# Nanobody design against a putative zinc ribbon protein

The target is a putative zinc ribbon domain-containing protein from Weissella muntiaci, possibly a single domain of it.

Target sequence: MEKFCQSCAMPLNTKNLGSEQDGSASMMYCELCYQNGVFTNPEISFTEMLAVGKAGIDQSSSNFITKFMLKALYPASLKRTTRFKNAH

Starting nanobody, numbered sequentially along the chain: QVQLVESVGGLVQPGDSLRLSCAASGPISVNSIMAWFRQVPGKEREFVSHIAPLGGIKYADSVEGRFTISRDSAKRTVYLQMNTLAPEDTAAYYCAAAEWSWGISVDDLENYSWGQGTLVTVSS

In silico complex, binder last:
């Protein structure tokens, strides 16, 4: 199992995994990005995904300093994902 | 905090269709999940459908194929099209919205805002 979603770069755990067509858990993608063996938003741009991920960090329970640091690192993390590295 | 206003429900006969709408007043983020739940008196509120950020849609098994959730991308409104209604669908229907957050499963969200609910009655 990947440590981070290879679409949106959020941390993966056993509760937030996406699903394959046969109903099994994804080893690479989270439930927001990947359902039933397909991406939920196949045409999303890097810039659009950045906005979603930064908003997700802002809504977390982390303190302000942690949120600031995570948002600063997030663009580089997203560029390393299988989904957005291959789109270049 | 967002306020949610559901359309008026109704009394219908088996096999009829009904469309519910729910409008959000106030700010709603790109990461909002909008959902429908229902409750029969004496039972727990049960999930009906949601539309998540990034466009993922989920249905309860009991309504899949008959109900369709949609969202107006130009407006902050979610719809529930209920087709082939049966007496078992009689319930108070609630619109709900929650903010998704980093690392949290959609199933674990605890910060739903709730509409007042609207009664749908399917005669037997």
């Amino acid at each position: 199992m990947e440590k981070f979603c290879q679409s949106c770069a959020m941390p993966l755990n056993t509760k937030n995994l996406g699903s394959e067509q046969d109903g099994s858990a994804s080893m690479m993608y989270c439930e927001l990005c990947y359902q039933n063996g397909v991406f939920t938003n196949p045409e999303i741009s890097f810039t659009e995904m950045l906005a979603v991920g930064k908003a997700g960090i802002d809504q977390s329970s982390s303190n302000f300093i942690t949120k600031f640091m995570l948002k600063a690192l997030y663009p580089a993390s997203l560029k390393r994902t299988t989904r957005f590295k291959n789109a270049h | 905090q967002v306020q949610l206003v559901e359309s008026v429900g109704g009394l219908v006969q088996p096999g009829d269709s009904l469309r519910l709408s729910c409008a959000a007043s106030g700010p709603i983020s790109v990461n909002s999940i909008m959902a429908w739940f229902r409750q029969v008196p004496g039972k727990e509120r049960e999930f009906v459908s949601h539309i998540a950020p990034l466009g993922g849609i989920k249905y309860a098994d009991s309504v899949e194929g008959r109900f369709t959730i949609s969202r107006d991308s130009a407006k902050r409104t979610v719809y529930l099209q209920m087709n082939t209604l049966a007496p078992e669908d009689t319930a108070a229907y609630y619109c709900a919205a929650a903010e998704w957050s980093w690392g949290i499963s959609v199933d674990d969200l605890e910060n739903y805002s709730w509409g007042q609910g609207t009664l749908v009655t399917v005669s037997s």

All structures and binding outcomes described here are computational predictions, and none has been measured.

## The CDR2 and CDR3 loops

The first design combines L54F in CDR2 with G103T in CDR3, and the calculation strongly disfavors it relative to the starting nanobody. Originally, the binder's Leu54 rests against target Leu32, Cys33, Met49 and Val52, with a backbone hydrogen bond to Thr40, while its Gly103 backbone bonds to target Asn13. The variant has no reliable modelled pose. Either larger side chain could crowd its site.

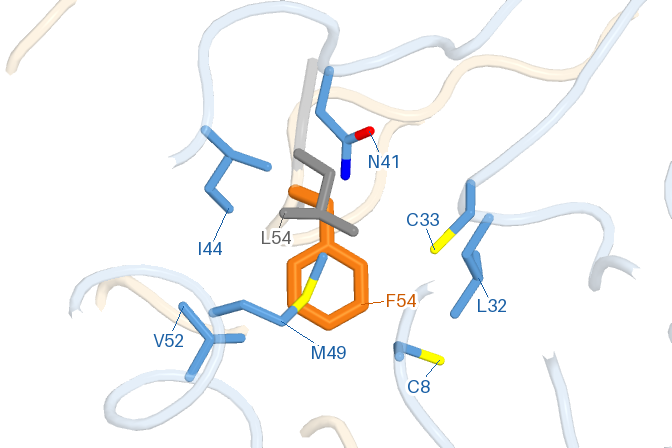
L54F beside target Leu32, Cys33, Met49 and Val52, with the old side chain gray, the new one orange and target residues blue. Here and below, any dashes link polar atoms that lie close in one sampled model; a bond that most other predictions lack is treated as absent in the text.

Pairing I57V with S105M is predicted to impair binding severely. The binder's Ile57 only grazes target Gln35, but its Ser105 hydrogen-bonds to the target's Glu31 and Lys15 backbone and lies against Asn16. The variant cannot be placed with confidence. Methionine lacks serine's hydroxyl, which makes it the likelier, though unproven, cause.

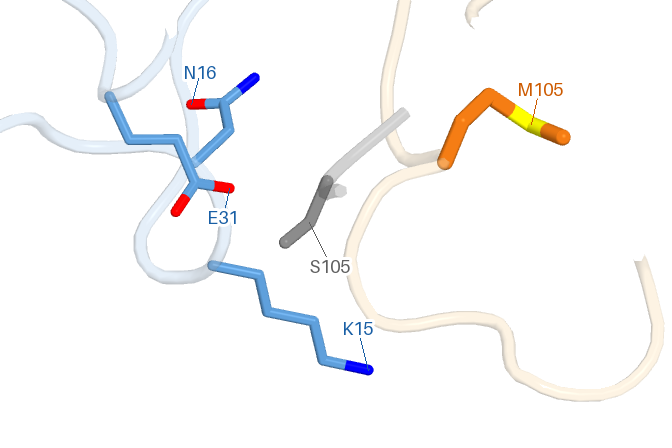
S105M with target Lys15, Asn16 and Glu31.

The single mutation P53N is inferior to the start by the score. The binder's Pro53 makes only marginal contact with target Leu32, yet replacing it leaves the pose uncertain. Proline restricts the backbone, so it may matter by shaping CDR2 next to Leu54.

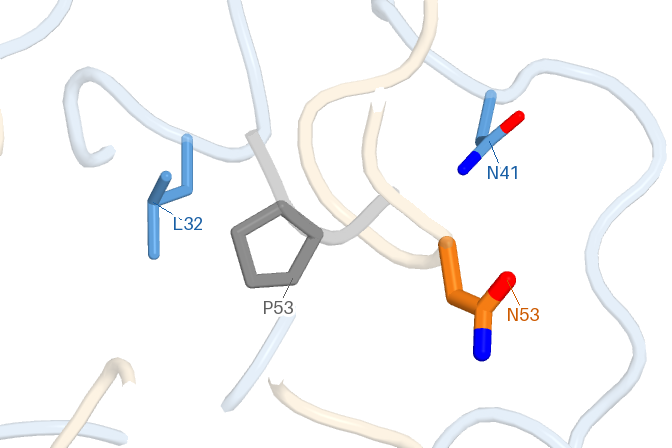
P53N near target Leu32 and Asn41.

I104G is computed to be favorable and becomes the current lead. The binder's Ile104 hardly reaches target Glu31, whereas Gly104 forms a backbone hydrogen bond to target Asn16. Removing a little-used hydrophobic side chain may let the loop settle against this polar surface, although the binder's Val106 loses contact with target Leu32.

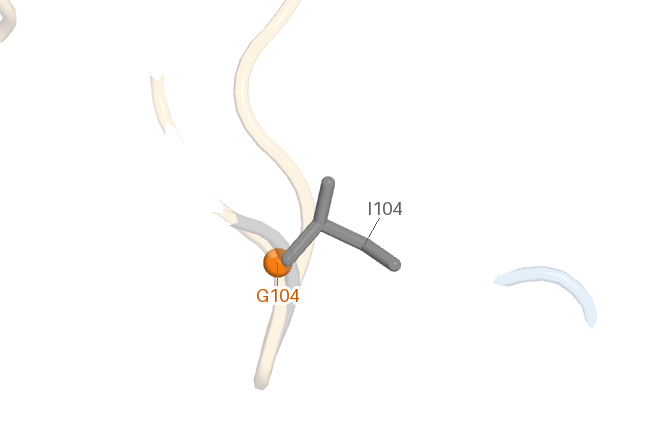
I104G, with no target residue close enough to be drawn.

Adding L54A, G56V and S105R to this lead is strongly disfavored by the calculation, and no dependable pose emerges. Alanine removes most of the binder's Leu54 side chain, valine adds bulk where Gly56 skirts target Gln35 and Thr40, and arginine replaces the small Ser105 beside the positively charged target Lys15. Any of these could be responsible.

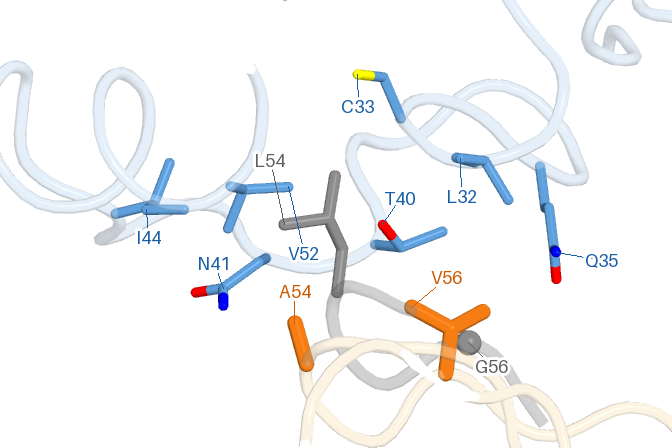
L54A and G56V laid onto the earlier design's pose, with target Leu32, Cys33, Gln35, Thr40 and Val52.

## CDR1 and the surface around target Met10 and Val52

The design carrying W100F and G104E is predicted to improve binding and takes over as the current lead. The binder's Phe100 keeps the tryptophan's contacts with target Met10 and Leu32 but no longer reaches Gly56. Its Glu104 gives up the bond to target Asn16 and only brushes the surface. The binder also loses Asn31's hydrogen bond to the target Val52 backbone and Trp102's contacts with target Ala9 and Gly53. These losses leave the gain unexplained.

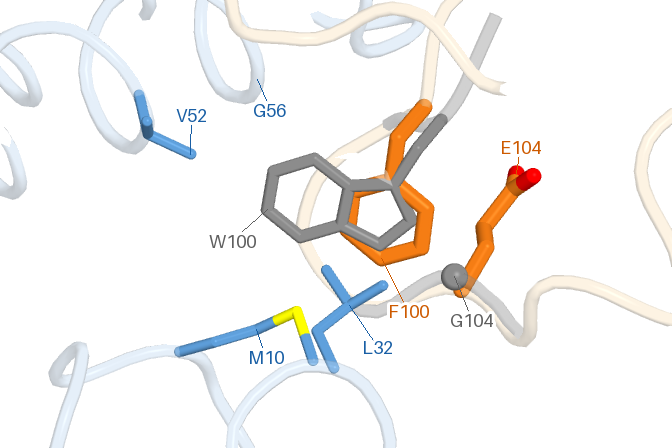
W100F and G104E, with target Met10, Leu32, Val52 and Gly56.

Together, N31M, E104S and S105D are computed to be highly unfavorable. In the current lead, the binder's Asn31 leans on target Ala55, Glu104 is peripheral, and Ser105 bonds to target Lys15 and Glu31. The variant yields no trustworthy pose. Aspartate at 105 would place a negative charge next to target Glu31, a plausible source of repulsion, but its effect is not isolated.

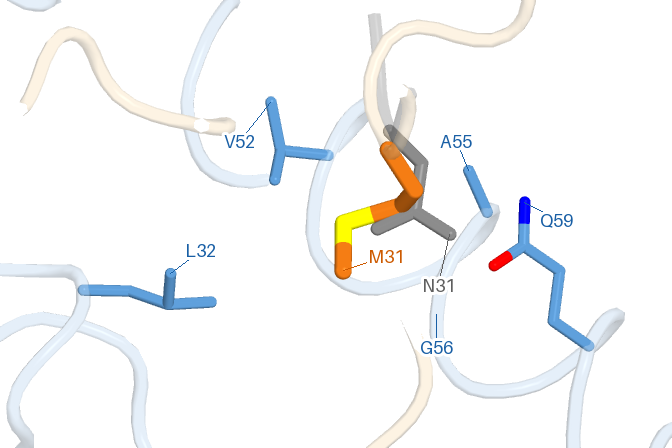
N31M near target Val52, Ala55 and Gln59.

V30S with F100Y is far inferior by the score. The binder's Val30 makes a hydrophobic contact with target Val52, whereas Ser30 finds no stable partner. Tyr100 still meets target Met10 and Leu32, but binder Ser105 loses its bond to target Glu31. A new bond from binder Ser101 to the target Gln59 backbone and renewed contact between Trp102 and target Ala9 evidently do not compensate. Both mutations add a hydroxyl near nonpolar surface, which may be costly.

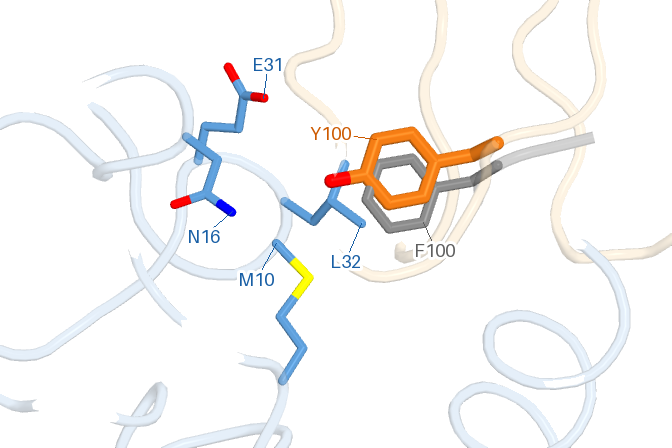
F100Y with target Met10, Asn16, Glu31 and Leu32.

The combination of I57L, F100W and L109I is favored by the calculation, making it the current lead. The restored Trp100 again spans target Met10, Leu32 and Gly56, while binder position 57 stays marginal and 109 has no persistent target contact. The binder's Asn31 and Ser101 gain hydrogen bonds to the backbones of target Ala55 and Gln59, respectively, and its Pro53 settles against target Leu32. Binder Asp108 loses its salt bridge to target Lys15. The larger ring may help, but the credit belongs to the set.

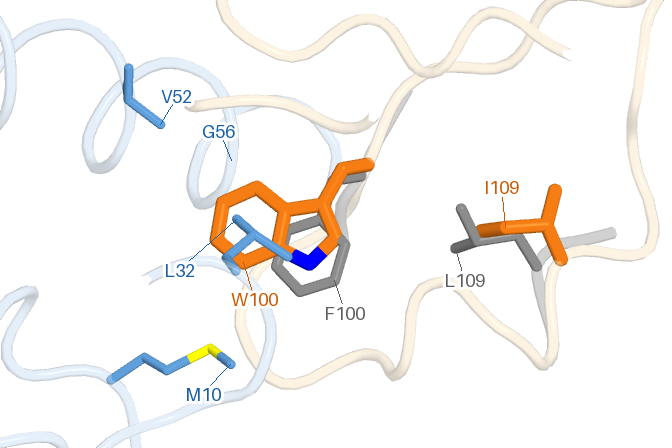
F100W and L109I, with target Met10, Leu32, Val52 and Gly56.

Introducing G56L, S101W and D107Y is predicted to impair binding greatly. Tyrosine would remove the like-charge pairing of binder Asp107 with target Glu31, but all three mutations add bulk, including at Ser101, which bonds to target Gln59. Crowding is conceivable, though the modelled complex is too uncertain to show it.

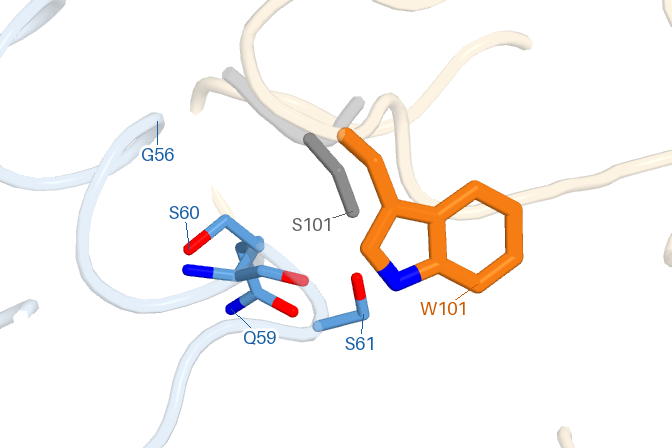
S101W beside target Gly56, Gln59, Ser60 and Ser61.

## The patch around target Leu32 and Met49

The calculation strongly disfavors L54N with E104S. The binder's Asn54 touches target Leu32 and bonds to its backbone, but gives up leucine's contacts with Cys33, Met49 and Val52, and its own backbone bond moves from target Thr40 to Asn41. Binder Val30 and Pro53 lose their contacts, and Asn31 trades its bond to target Ala55 for contact with Gln59. Ser104 remains peripheral, so a polar amide in a hydrophobic patch is the more likely problem.

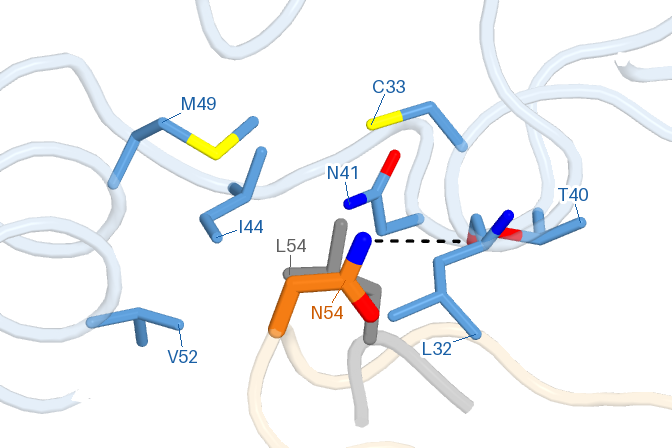
L54N among target Leu32, Cys33, Thr40, Asn41, Met49 and Val52.

L54F with E104G is also computed to be very unfavorable. The binder's Phe54 reaches target Cys8 and Gly53 as well as Leu32, Met49 and Val52, but leaves Cys33 and shifts its backbone bond to Asn41. Gly104 stays marginal. Binder Val30 parts from target Val52, while Glu99 loses its contact and Ser101 its hydrogen bond with target Gln59. The ring may fit only by displacing the nanobody.

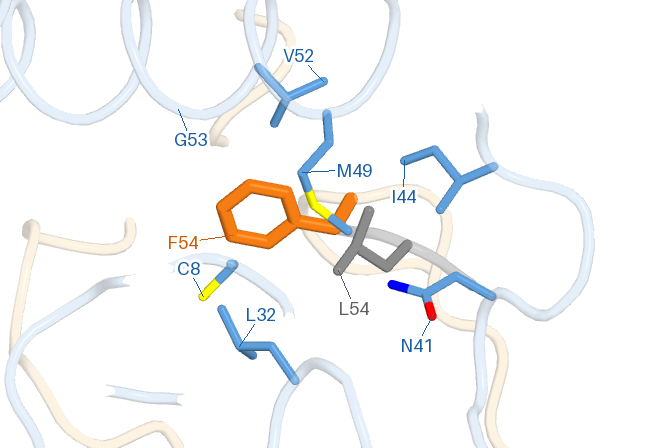
L54F among target Cys8, Leu32, Met49, Val52 and Gly53.

A design with L54I and D108N falls far below the current lead by the score. The binder's Ile54 exchanges target Met49 for Asn41 and Ile44, again with a backbone bond to Asn41, and Asn108 loses aspartate's faint contact with target Lys15. Binder Val30 once more leaves target Val52, and Asn31's bond moves from target Ala55 to Val52. Leucine's shape thus seems to matter along with its hydrophobicity, although every replacement comes with another mutation.

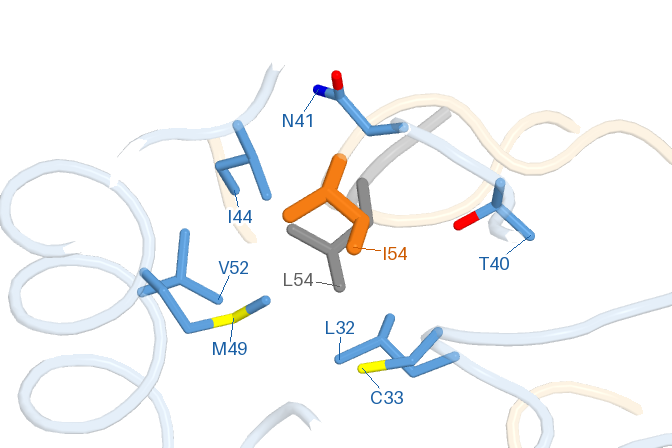
L54I among target Leu32, Cys33, Asn41, Ile44, Met49 and Val52.

## The loop margins near target Asn16, Gln59 and Val52

L57I with G103L is predicted to impair binding. Binder position 57 grazes target Gln35 with either side chain. Leu103 gains contact with target Pro11 but loses the backbone bond that glycine makes to target Asn16, suggesting that this turn benefits from glycine's size and flexibility.

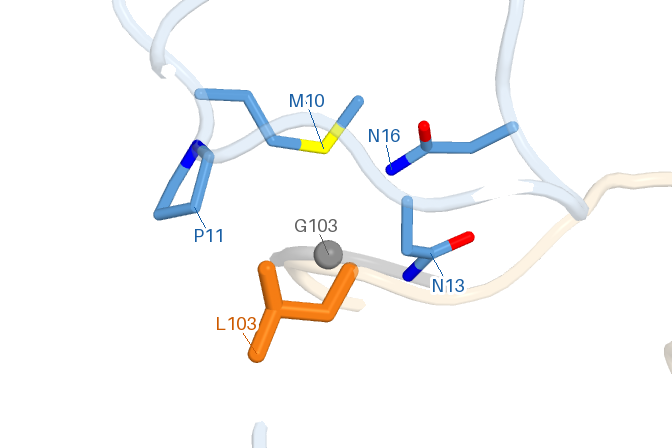
G103L near target Met10, Pro11, Asn13 and Asn16.

E99K and S101K together are computed to be favorable, and the design becomes the current lead. The binder's Lys99 preserves contact with target Gln59. Lys101 loses serine's bond to the Gln59 backbone but lies along both Gln59 and Ser60, and binder Ser105 regains contact with target Asn16. Neither lysine forms a salt bridge, so their long, flexible chains may simply suit this polar edge. Their separate contributions are unknown.

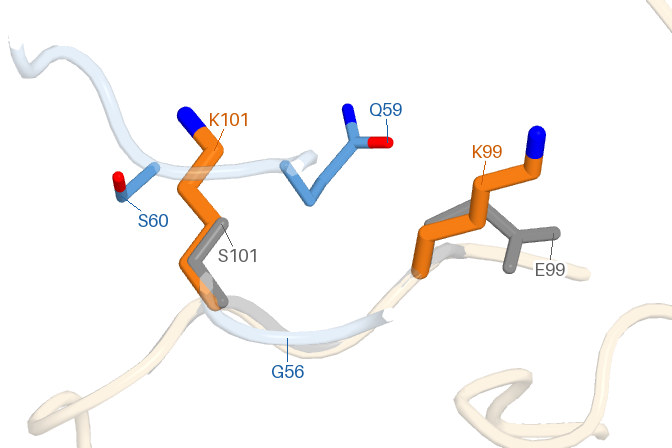
S101K and E99K with target Gly56, Gln59 and Ser60.

P53Y alone is heavily disfavored by the calculation. The binder's Tyr53 meets target Val52 instead of Leu32, and the neighboring Leu54 loses target Cys33, although Leu57 gains a backbone bond to target Gln35. As with asparagine, removing proline probably disturbs how CDR2 presents Leu54.

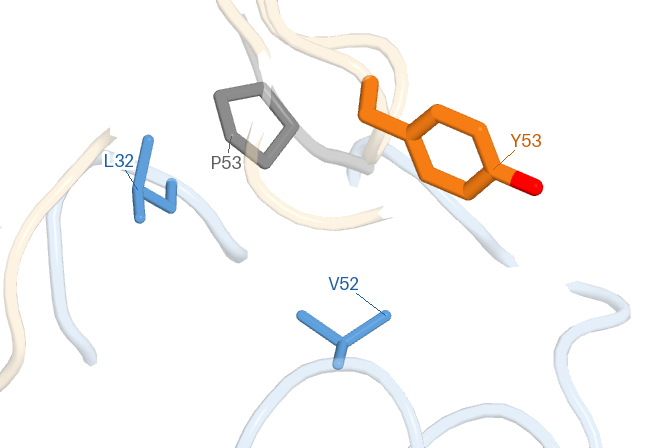
P53Y with target Leu32 and Val52.

## What the target wants from a binder

The best design overall is the lead that acquired the two lysines. It carries I57L, E99K, S101K, I104E and L109I, has a confidently modelled interface, and is far superior to the start by the score.

Final sequence: QVQLVESVGGLVQPGDSLRLSCAASGPISVNSIMAWFRQVPGKEREFVSHIAPLGGLKYADSVEGRFTISRDSAKRTVYLQMNTLAPEDTAAYYCAAAKWKWGESVDDIENYSWGQGTLVTVSS

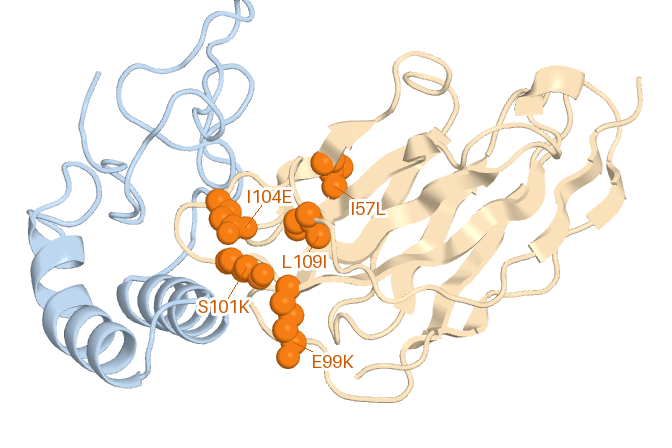
The final complex, with the target pale blue, the binder pale orange and side chains that differ from the start as orange spheres.

The predictions favor a hydrophobic center: binder Leu54 against target Leu32, Cys33, Met49 and Val52, supported by Pro53 and Val30, with an aromatic residue at 100 over target Met10 and Leu32. Binder Trp102, never mutated, covers target Ala9 to Pro11, Gly53, Gly56, Ile57 and Tyr74.

Around this center, they favor small or polar binder residues: Asn31 bonding to target Ala55, Gly103 to Asn13 and Asn16, and Ser105 to Lys15 and Glu31, which the Val106 backbone also engages. Lysines at 99 and 101 suit the edge at target Gln59, and position 104 accepts glycine or glutamate.

The clearest change to avoid is replacing Pro53. Designs that alter Val30, Leu54, Gly56, Gly103 or Ser105 are also consistently disfavored, though that evidence comes from combined mutations.